The target is a DUF3263 domain-containing protein from an unclassified Rhodococcus, and the sequence used here may be one domain of it. Its site is a helical surface that mixes charged, polar and hydrophobic side chains. The binder is a 120-residue nanobody, numbered sequentially along its chain rather than by an antibody convention. All structures are predictions, and every verdict on binding is computed from them rather than measured.

Target sequence: MLLKSDRAILDFALKWLPWGGGSDEDIMVGFGLSAVQFYSRLQAFLDSGARPQDLNETNVVELYRLCNSHLAQVRRLRK

Starting nanobody: DVQLVESGGGLVQAGGSLGLSCAASGTTISTADMGWYRQAPGKQREMVATSLSNGRTVYADSAKGRFTISRDNAKNTVYLQMNSLKPEDTAVYYCNYAVEGRGGRYEDYWGQGTQVTVSS

Predicted structure:
């Protein structure tokens, strides 16, 4: 069973996946989360193993890549 | 240039096991996503298993509980252990190497494929 906020995070990420994710501004406006908080939560959701019916395995790989890209970019910028 | 060479394919009876290997050269796999895909005649190529560079793994539903992807970074090699094989697993199995390129897009590289045939 998905939490309402996890469902919304997943839906947003899937919607914007073809374009490399939503903007940091849209994430803050829509969720009250920084990019780090958003992608960390998405990654944790994927790690839980929950797989709602609209989430196929190819999308799981792509979502993990999206999370890794955005989280790794933040780490590089802090240097 | 990246080269991927699969081995270990062959003919096996239903219920049997088979181990595939993919040796990479011209690059190191330690920072890459590595995967196994398969394509049966008349079907689209499909993901079977992915080992992400951050240590996470993803399996297709058809592979869960039966197949295991692993890697040996020192040997620059990725493996697919296939157990409880079924005739529907018959396909050419391809090794995939993927890295994030410029602009955040992933660039895929493929091996030549190895035939797996599961007889009933």
């Amino acid at each position: 069973m998905l939490l309402k906020s996890d469902r919304a995070i997943l839906d947003f990420a899937l919607k914007w996946l073809p374009w490399g994710g939503g903007s940091d501004e849209d994430i803050m406006v829509g969720f009250g989360l920084s990019a780090v908080q958003f992608y960390s939560r998405l990654q944790a959701f994927l790690d839980s193993g929950a797989r709602p019916q609209d989430l196929n395995e190819t999308n799981v790989v792509e979502l993990y890549r999206l999370c890794n890209s955005h989280l790794a970019q933040v780490r590089r910028l802090r240097k | 240039d990246v080269q991927l060479v699969e081995s270990g394919g062959g003919l096996v009876q239903a219920g049997g096991s088979l181990g595939l290997s993919c040796a990479a050269s011209g690059t190191t796999i330690s920072t890459a996503d590595m995967g196994w895909y398969r394509q049966a005649p008349g079907k689209q190529r499909e993901m079977v298993a992915t080992s992400l560079s951050n240590g996470r793994t993803v399996y297709a539903d058809s592979a869960k509980g039966r197949f295991t992807i692993s890697r040996d970074n020192a040997k620059n090699t990725v493996y697919l252990q296939m157990n409880s094989l079924k005739p529907e697993d018959t396909a050419v199995y391809y090794c995939n190497y993927a890295v994030e390129g410029r602009g955040g897009r992933y660039e895929d590289y493929w091996g030549q494929g190895t035939q797996v045939t599961v007889s009933s």

## Candidate 1: position 33

The first candidate has tyrosine in place of Asp33, a CDR1 residue that lies against the target's Arg65 and forms a salt bridge with it. Predicted binding is weaker than for the starting design. The ring rests on the target's Tyr64 and Arg65, and neighboring contacts shift, but the new packing apparently cannot repay the lost charge pair.

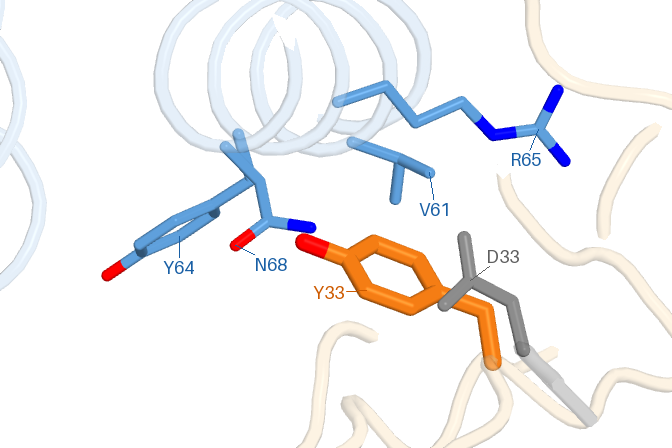
Tyrosine (orange) in place of Asp33 (gray), with the target's Val61, Tyr64, Arg65 and Asn68 in blue. Throughout, dashed lines are the polar contacts of just the one model drawn; the discussion ignores those that don't recur across predictions.

## Candidate 2: position 52

Leu52 of CDR2 leans on the target's Tyr64. With isoleucine in its place, the design comes out behind in the prediction. Isoleucine touches the same ring, so the contacts do not explain the difference, though branching nearer the backbone may fit less well.

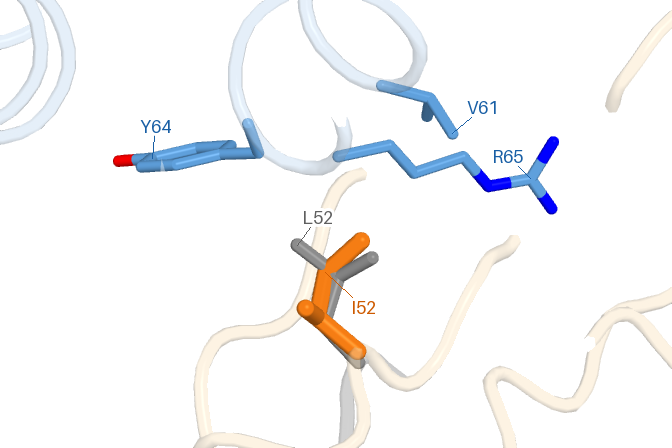
Isoleucine in place of Leu52, with target Val61, Tyr64 and Arg65.

## Candidate 3: position 52

Arginine in place of Leu52 alters the same contact with the target's Tyr64. Predicted affinity falls steeply, and no reliable bound arrangement emerges. A long cation may be hard to accommodate so near the target's Arg65. With the isoleucine result, this suggests that both shape and hydrophobicity matter here.

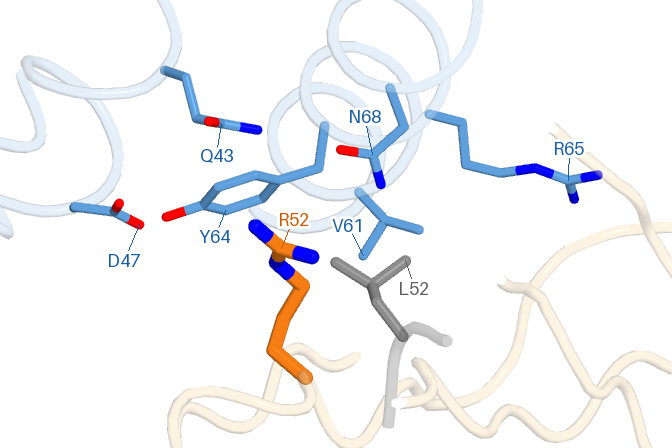
Arginine in place of Leu52, with target residues including Tyr64 and Arg65.

## Candidate 4: positions 56 and 100

This candidate has glycine in place of Arg56 in CDR2 and serine in place of Glu100 in CDR3. The arginine touches the target's Gln43, Asp47 and Tyr64, with a hydrogen bond to Gln43 and a salt bridge to Asp47, while the glutamate hydrogen-bonds to the target's Ser69.

The pair is computed to be unfavorable. Gly56 makes no lasting contact and Ser100 only grazes Ser69, although the binder's Gly104 backbone and Tyr106 gain hydrogen bonds to the target's Ser69 and Asn68, respectively. Losing the arginine is a plausible cause, but the two effects cannot be separated.

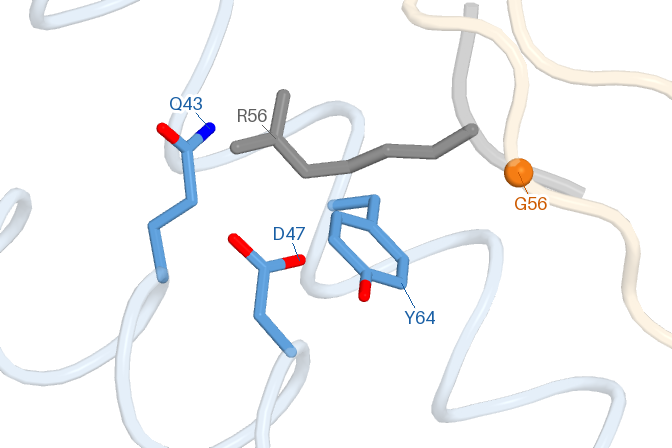
Glycine in place of Arg56, with target Gln43, Asp47 and Tyr64.

## Candidate 5: positions 100 and 104

Two CDR3 mutations come together: leucine in place of Glu100, which hydrogen-bonds to the target's Ser69, and tyrosine in place of Gly104, which has no persistent contact. They are predicted to stabilize the complex, and both are carried forward in the best design so far.

Leu100 settles against the target's Asn68 and Ser69. Tyr104 hydrogen-bonds to Ser69 through its backbone and covers the target's Ala72, Gln73 and Arg76. Elsewhere, the binder's Lys64 forms a salt bridge with the target's Glu57 and its Tyr106 hydrogen-bonds to Asn68, while its Arg56 lets go of Gln43 and its Val58 of Tyr64. Burying more of the helix probably helps, though neither mutation can be credited alone.

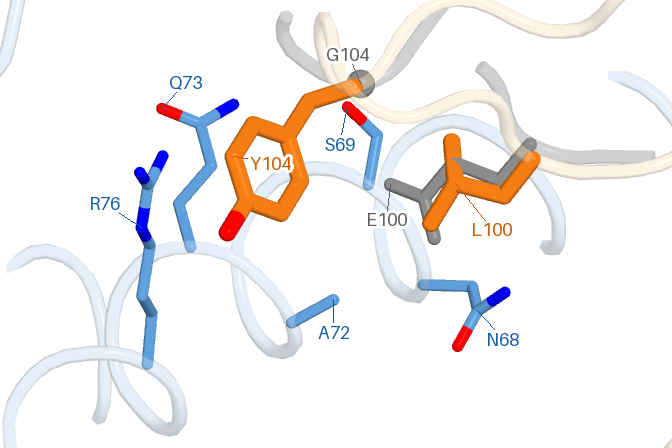
Tyrosine in place of Gly104 and leucine in place of Glu100, with the old binder laid onto the new pose beside target Asn68, Ser69, Ala72, Gln73 and Arg76.

## Candidate 6: position 30

Here arginine stands in place of Ser30, a CDR1 residue with no regular contact with the target. Predicted binding is essentially unchanged, and the mutation is not kept. The arginine finds no steady partner either, presumably because this position lies outside the interface.

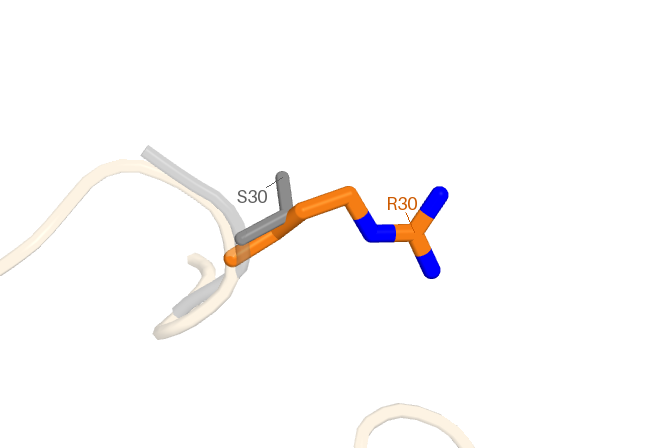
Arginine in place of Ser30, with no target residue close enough to be drawn.

## Candidate 7: position 58

Val58 of CDR2 sits against the target's Glu57, Val60 and Val61. Asparagine in its place is predicted to destabilize the complex severely, leaving the nanobody without a well-defined position. The likely reason is that an amide gives up water on burial, and the target's valine side chains offer no hydrogen bonds in return.

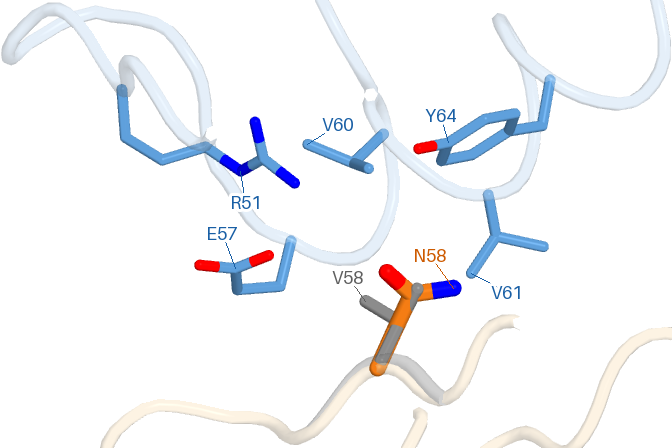
Asparagine in place of Val58, laid onto the earlier design's pose, with target residues including Glu57, Val60 and Val61.

## Candidate 8: position 106

This candidate carries leucine in place of Tyr106, the CDR3 residue that lies along the target's Arg65 and hydrogen-bonds to its Asn68. It comes out far behind in the prediction, with no dependable model of the complex. Leucine lacks both a hydroxyl and a flat aromatic face, which suggests that hydrophobicity alone is insufficient here.

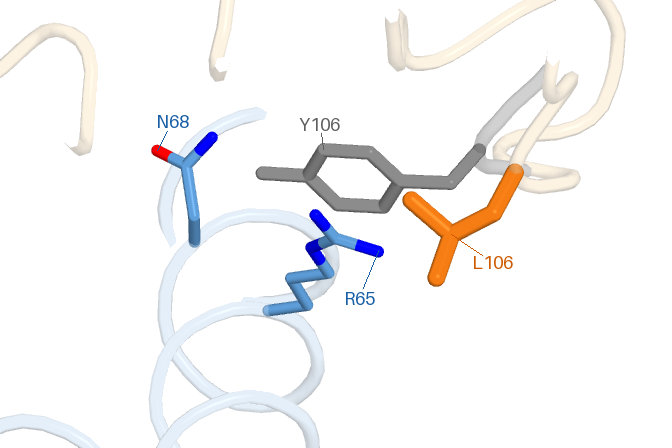
Leucine in place of Tyr106, laid onto the earlier design's pose, with target Arg65 and Asn68.

## Candidate 9: position 100

Arginine in place of Leu100 changes the residue that covers the target's Asn68 and Ser69. Predicted affinity falls. The arginine still meets Ser69 but brings its positive charge close to the target's Arg76, and the binder's Tyr104 loses contact with Ala72 and Arg76. Repulsion probably disturbs this end of the interface, outweighing contacts regained by CDR2.

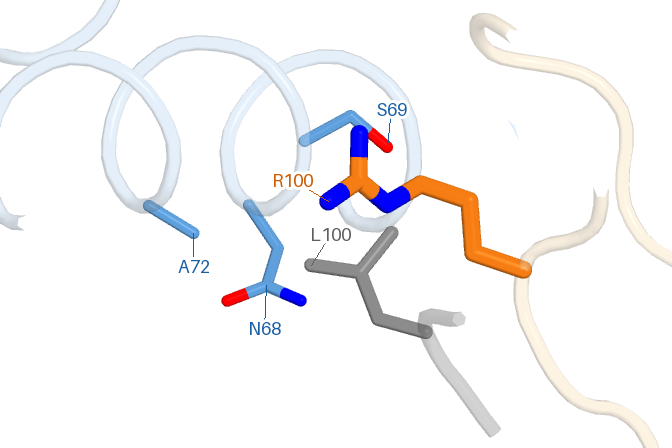
Arginine in place of Leu100, with target Asn68, Ser69 and Ala72.

## Candidate 10: position 50

Thr50 of CDR2 touches the target's Val61, and histidine in its place is computed to be unfavorable. The ring still reaches Val61, but the binder's Asp33 no longer lies snugly against the target's Arg65, and its Leu100 leaves Asn68. The bulkier side chain may push the surfaces out of alignment.

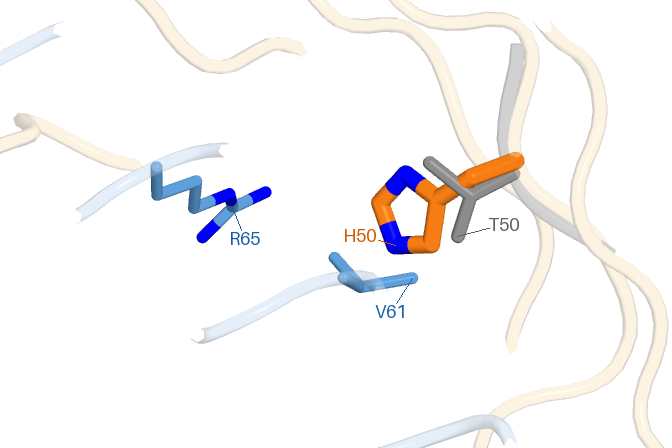
Histidine in place of Thr50, with target Val61 and Arg65.

## Candidate 11: positions 33 and 59

The mutations are glutamine in place of Asp33, the salt-bridge partner of the target's Arg65, and asparagine in place of Tyr59, a CDR2 residue that only brushes the target's Glu57. Predicted binding is much weaker, and the placement of the nanobody becomes uncertain. Removing the charge is a reasonable suspect, but the tyrosine could also support the nanobody's own structure.

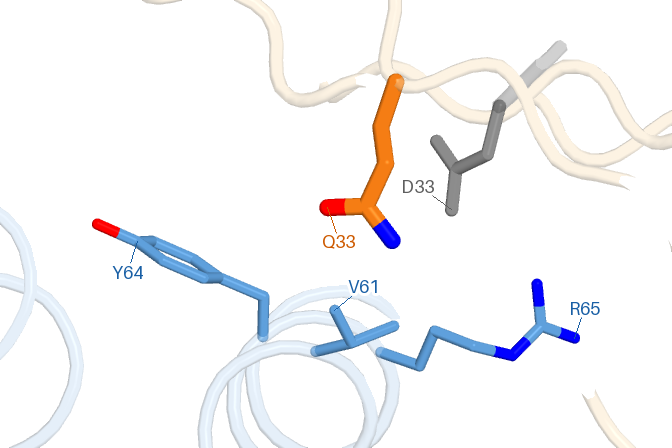
Glutamine in place of Asp33, with target Val61, Tyr64 and Arg65.

## Candidate 12: position 106

Serine in place of Tyr106 replaces the side chain that engages the target's Arg65 and Asn68. Predicted affinity drops sharply. Serine hardly reaches Arg65 and makes no bond to Asn68, and the binder's Tyr104 loses its backbone hydrogen bond to the target's Ser69. Since neither leucine nor a short hydroxyl substitutes, the ring and its reach seem to be what hold CDR3 in position.

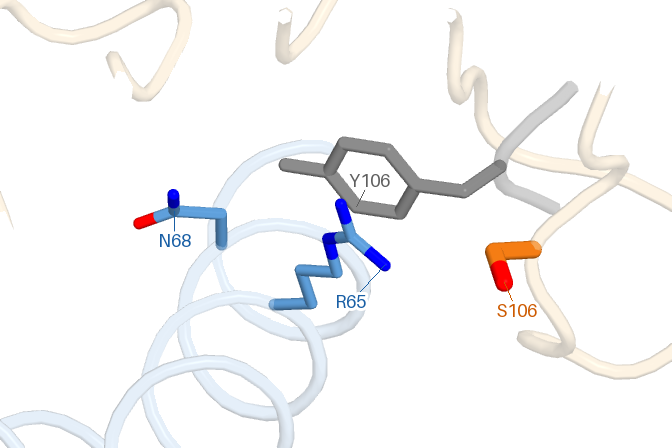
Serine in place of Tyr106, with target Arg65 and Asn68.

## Candidate 13: positions 33 and 106

This candidate combines tyrosine in place of Asp33 with glutamate in place of Tyr106. Both original residues contact the target's Arg65, and the tyrosine also bonds to its Asn68. The exchange is computed to be highly unfavorable and yields no trustworthy binding geometry. An acid and a ring are still present, but they appear not to be interchangeable between these positions.

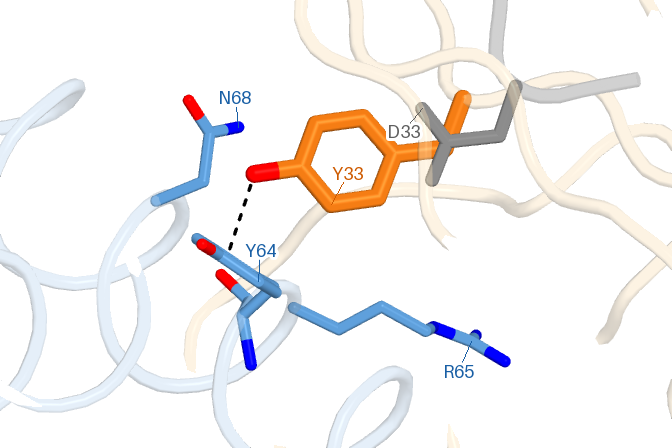
Tyrosine in place of Asp33, with target Tyr64, Arg65 and Asn68.

## Candidate 14: position 33

Asparagine in place of Asp33 keeps nearly the same shape opposite the target's Arg65 but removes the charge behind the salt bridge. The prediction puts this candidate far behind and settles on no clear complex. So small a change points to the negative charge as the important feature, consistent with the loss predicted for tyrosine.

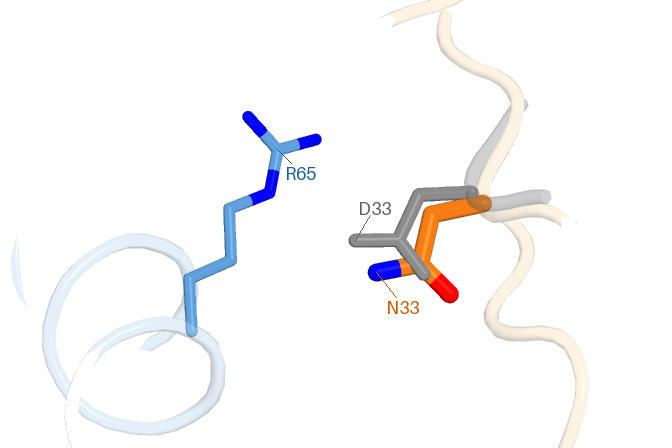
Asparagine in place of Asp33, laid onto the earlier design's pose, with target Arg65.

## Candidate 15: position 54

Asn54 of CDR2 makes only glancing contact with the target's Tyr64. With serine in its place, predicted binding is stronger, and this becomes the best design so far. Serine has no steady contact of its own, but the binder's Arg56 again lies against the target's Gln43, and its Val58 against Tyr64. The benefit may be indirect, with a smaller residue letting the loop seat better.

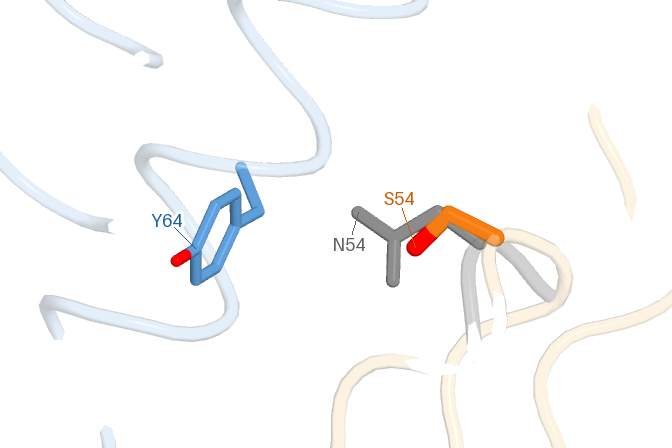
Serine in place of Asn54, with target Tyr64.

## Candidate 16: positions 56 and 106

Leucine in place of Arg56 accompanies isoleucine in place of Tyr106. The arginine pairs with the target's Asp47 and touches its Gln43 and Tyr64, while the tyrosine engages its Arg65 and Asn68. The combination is predicted to destabilize the complex greatly, and no convincing bound structure results. The earlier replacements of Tyr106 suggest that its loss could suffice, so little can be concluded about position 56.

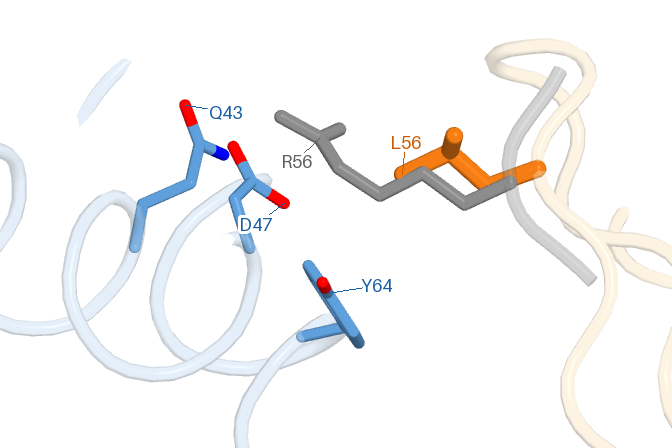
Leucine in place of Arg56, with target Gln43, Asp47 and Tyr64.

## Candidate 17: position 98

This candidate has proline in place of Ala98, a CDR3 residue in marginal contact with the target's Arg65. Predicted affinity falls a long way. Proline presses against Arg65 and the binder's Met47 gains contacts with the target's Thr58 and Val61, but the binder's Asp33 loses both its packing and its salt bridge with Arg65. The rigid ring may crowd the arginine or reshape the base of the loop.

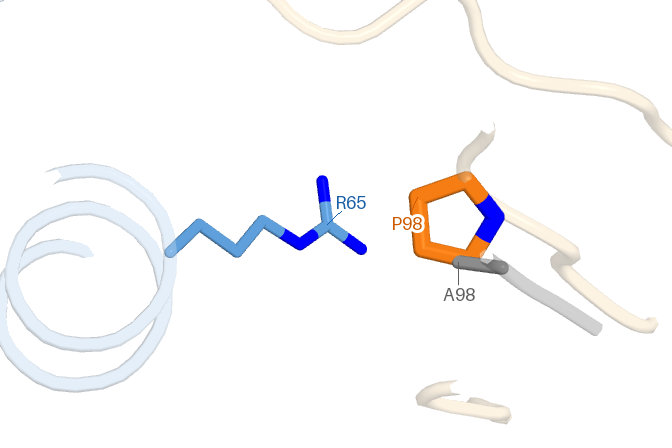
Proline in place of Ala98, with target Arg65.

## Candidate 18: position 108

Histidine in place of Asp108 changes a CDR3 residue that, in the best design so far, forms its own salt bridge with the target's Arg65. The candidate comes out ahead in the prediction, and the mutation is kept. Histidine only skims Arg65, and no new contact explains the gain. Possibly a second acid is unnecessary when the binder's Asp33 already pairs with that arginine.

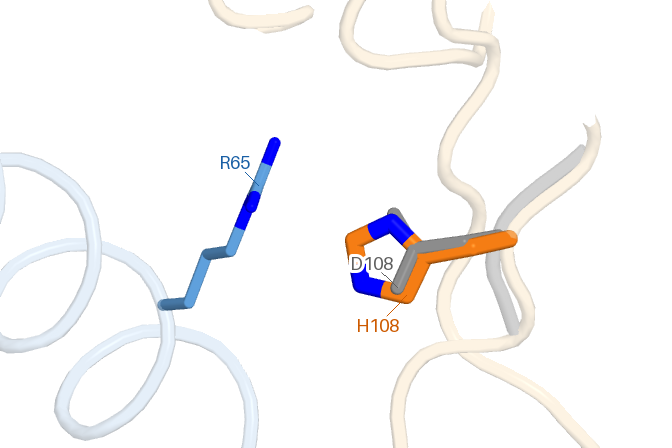
Histidine in place of Asp108, with target Arg65.

## The resulting design

Candidate 18 is the best design overall, with serine in place of Asn54, leucine in place of Glu100, tyrosine in place of Gly104 and histidine in place of Asp108. Its predicted binding is far stronger than that of the starting nanobody, and its interface is modelled with confidence.

Final nanobody: DVQLVESGGGLVQAGGSLGLSCAASGTTISTADMGWYRQAPGKQREMVATSLSSGRTVYADSAKGRFTISRDNAKNTVYLQMNSLKPEDTAVYYCNYAVLGRGYRYEHYWGQGTQVTVSS

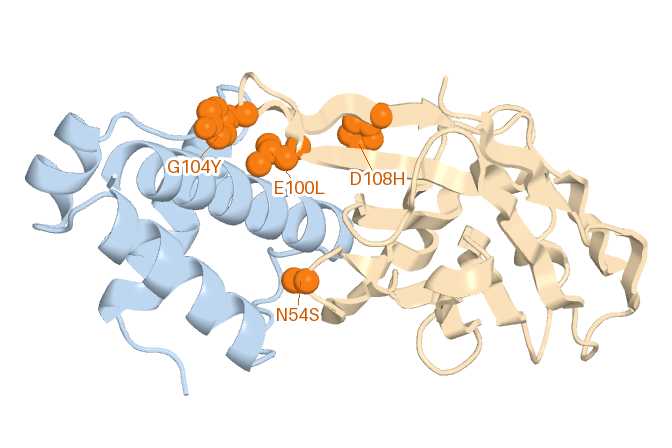
The whole final complex, with the target pale blue, the binder pale orange and the side chains that differ from the start as orange spheres.

## What the target wants from a binder

The predictions favor an interface centered on the target's Arg65, met by aspartate at binder position 33 and by tyrosine at 106, which also bonds to the target's Asn68. Beside it, the target's Val60, Val61 and Tyr64 suit compact, closely fitting side chains: the binder's Thr50, Leu52 and Val58. At the edges, the binder's Arg56 and Lys64 pair with the target's Asp47 and Glu57, though neither is tested alone. Leucine at 100 and tyrosine at 104 are favored together, extending coverage from the target's Ser69 to its Arg76. Serine at 54 and histidine at 108 are preferred despite making little contact.

The same predictions argue against removing the charge at binder position 33 or the ring at 106, and against an amide at 58, extra bulk at 50, isoleucine at 52, arginine at 52 or 100, and proline at 98. They also distinguish between salt bridges to the same target residue: the one from Asp33 appears central, whereas the one from Asp108 can be given up.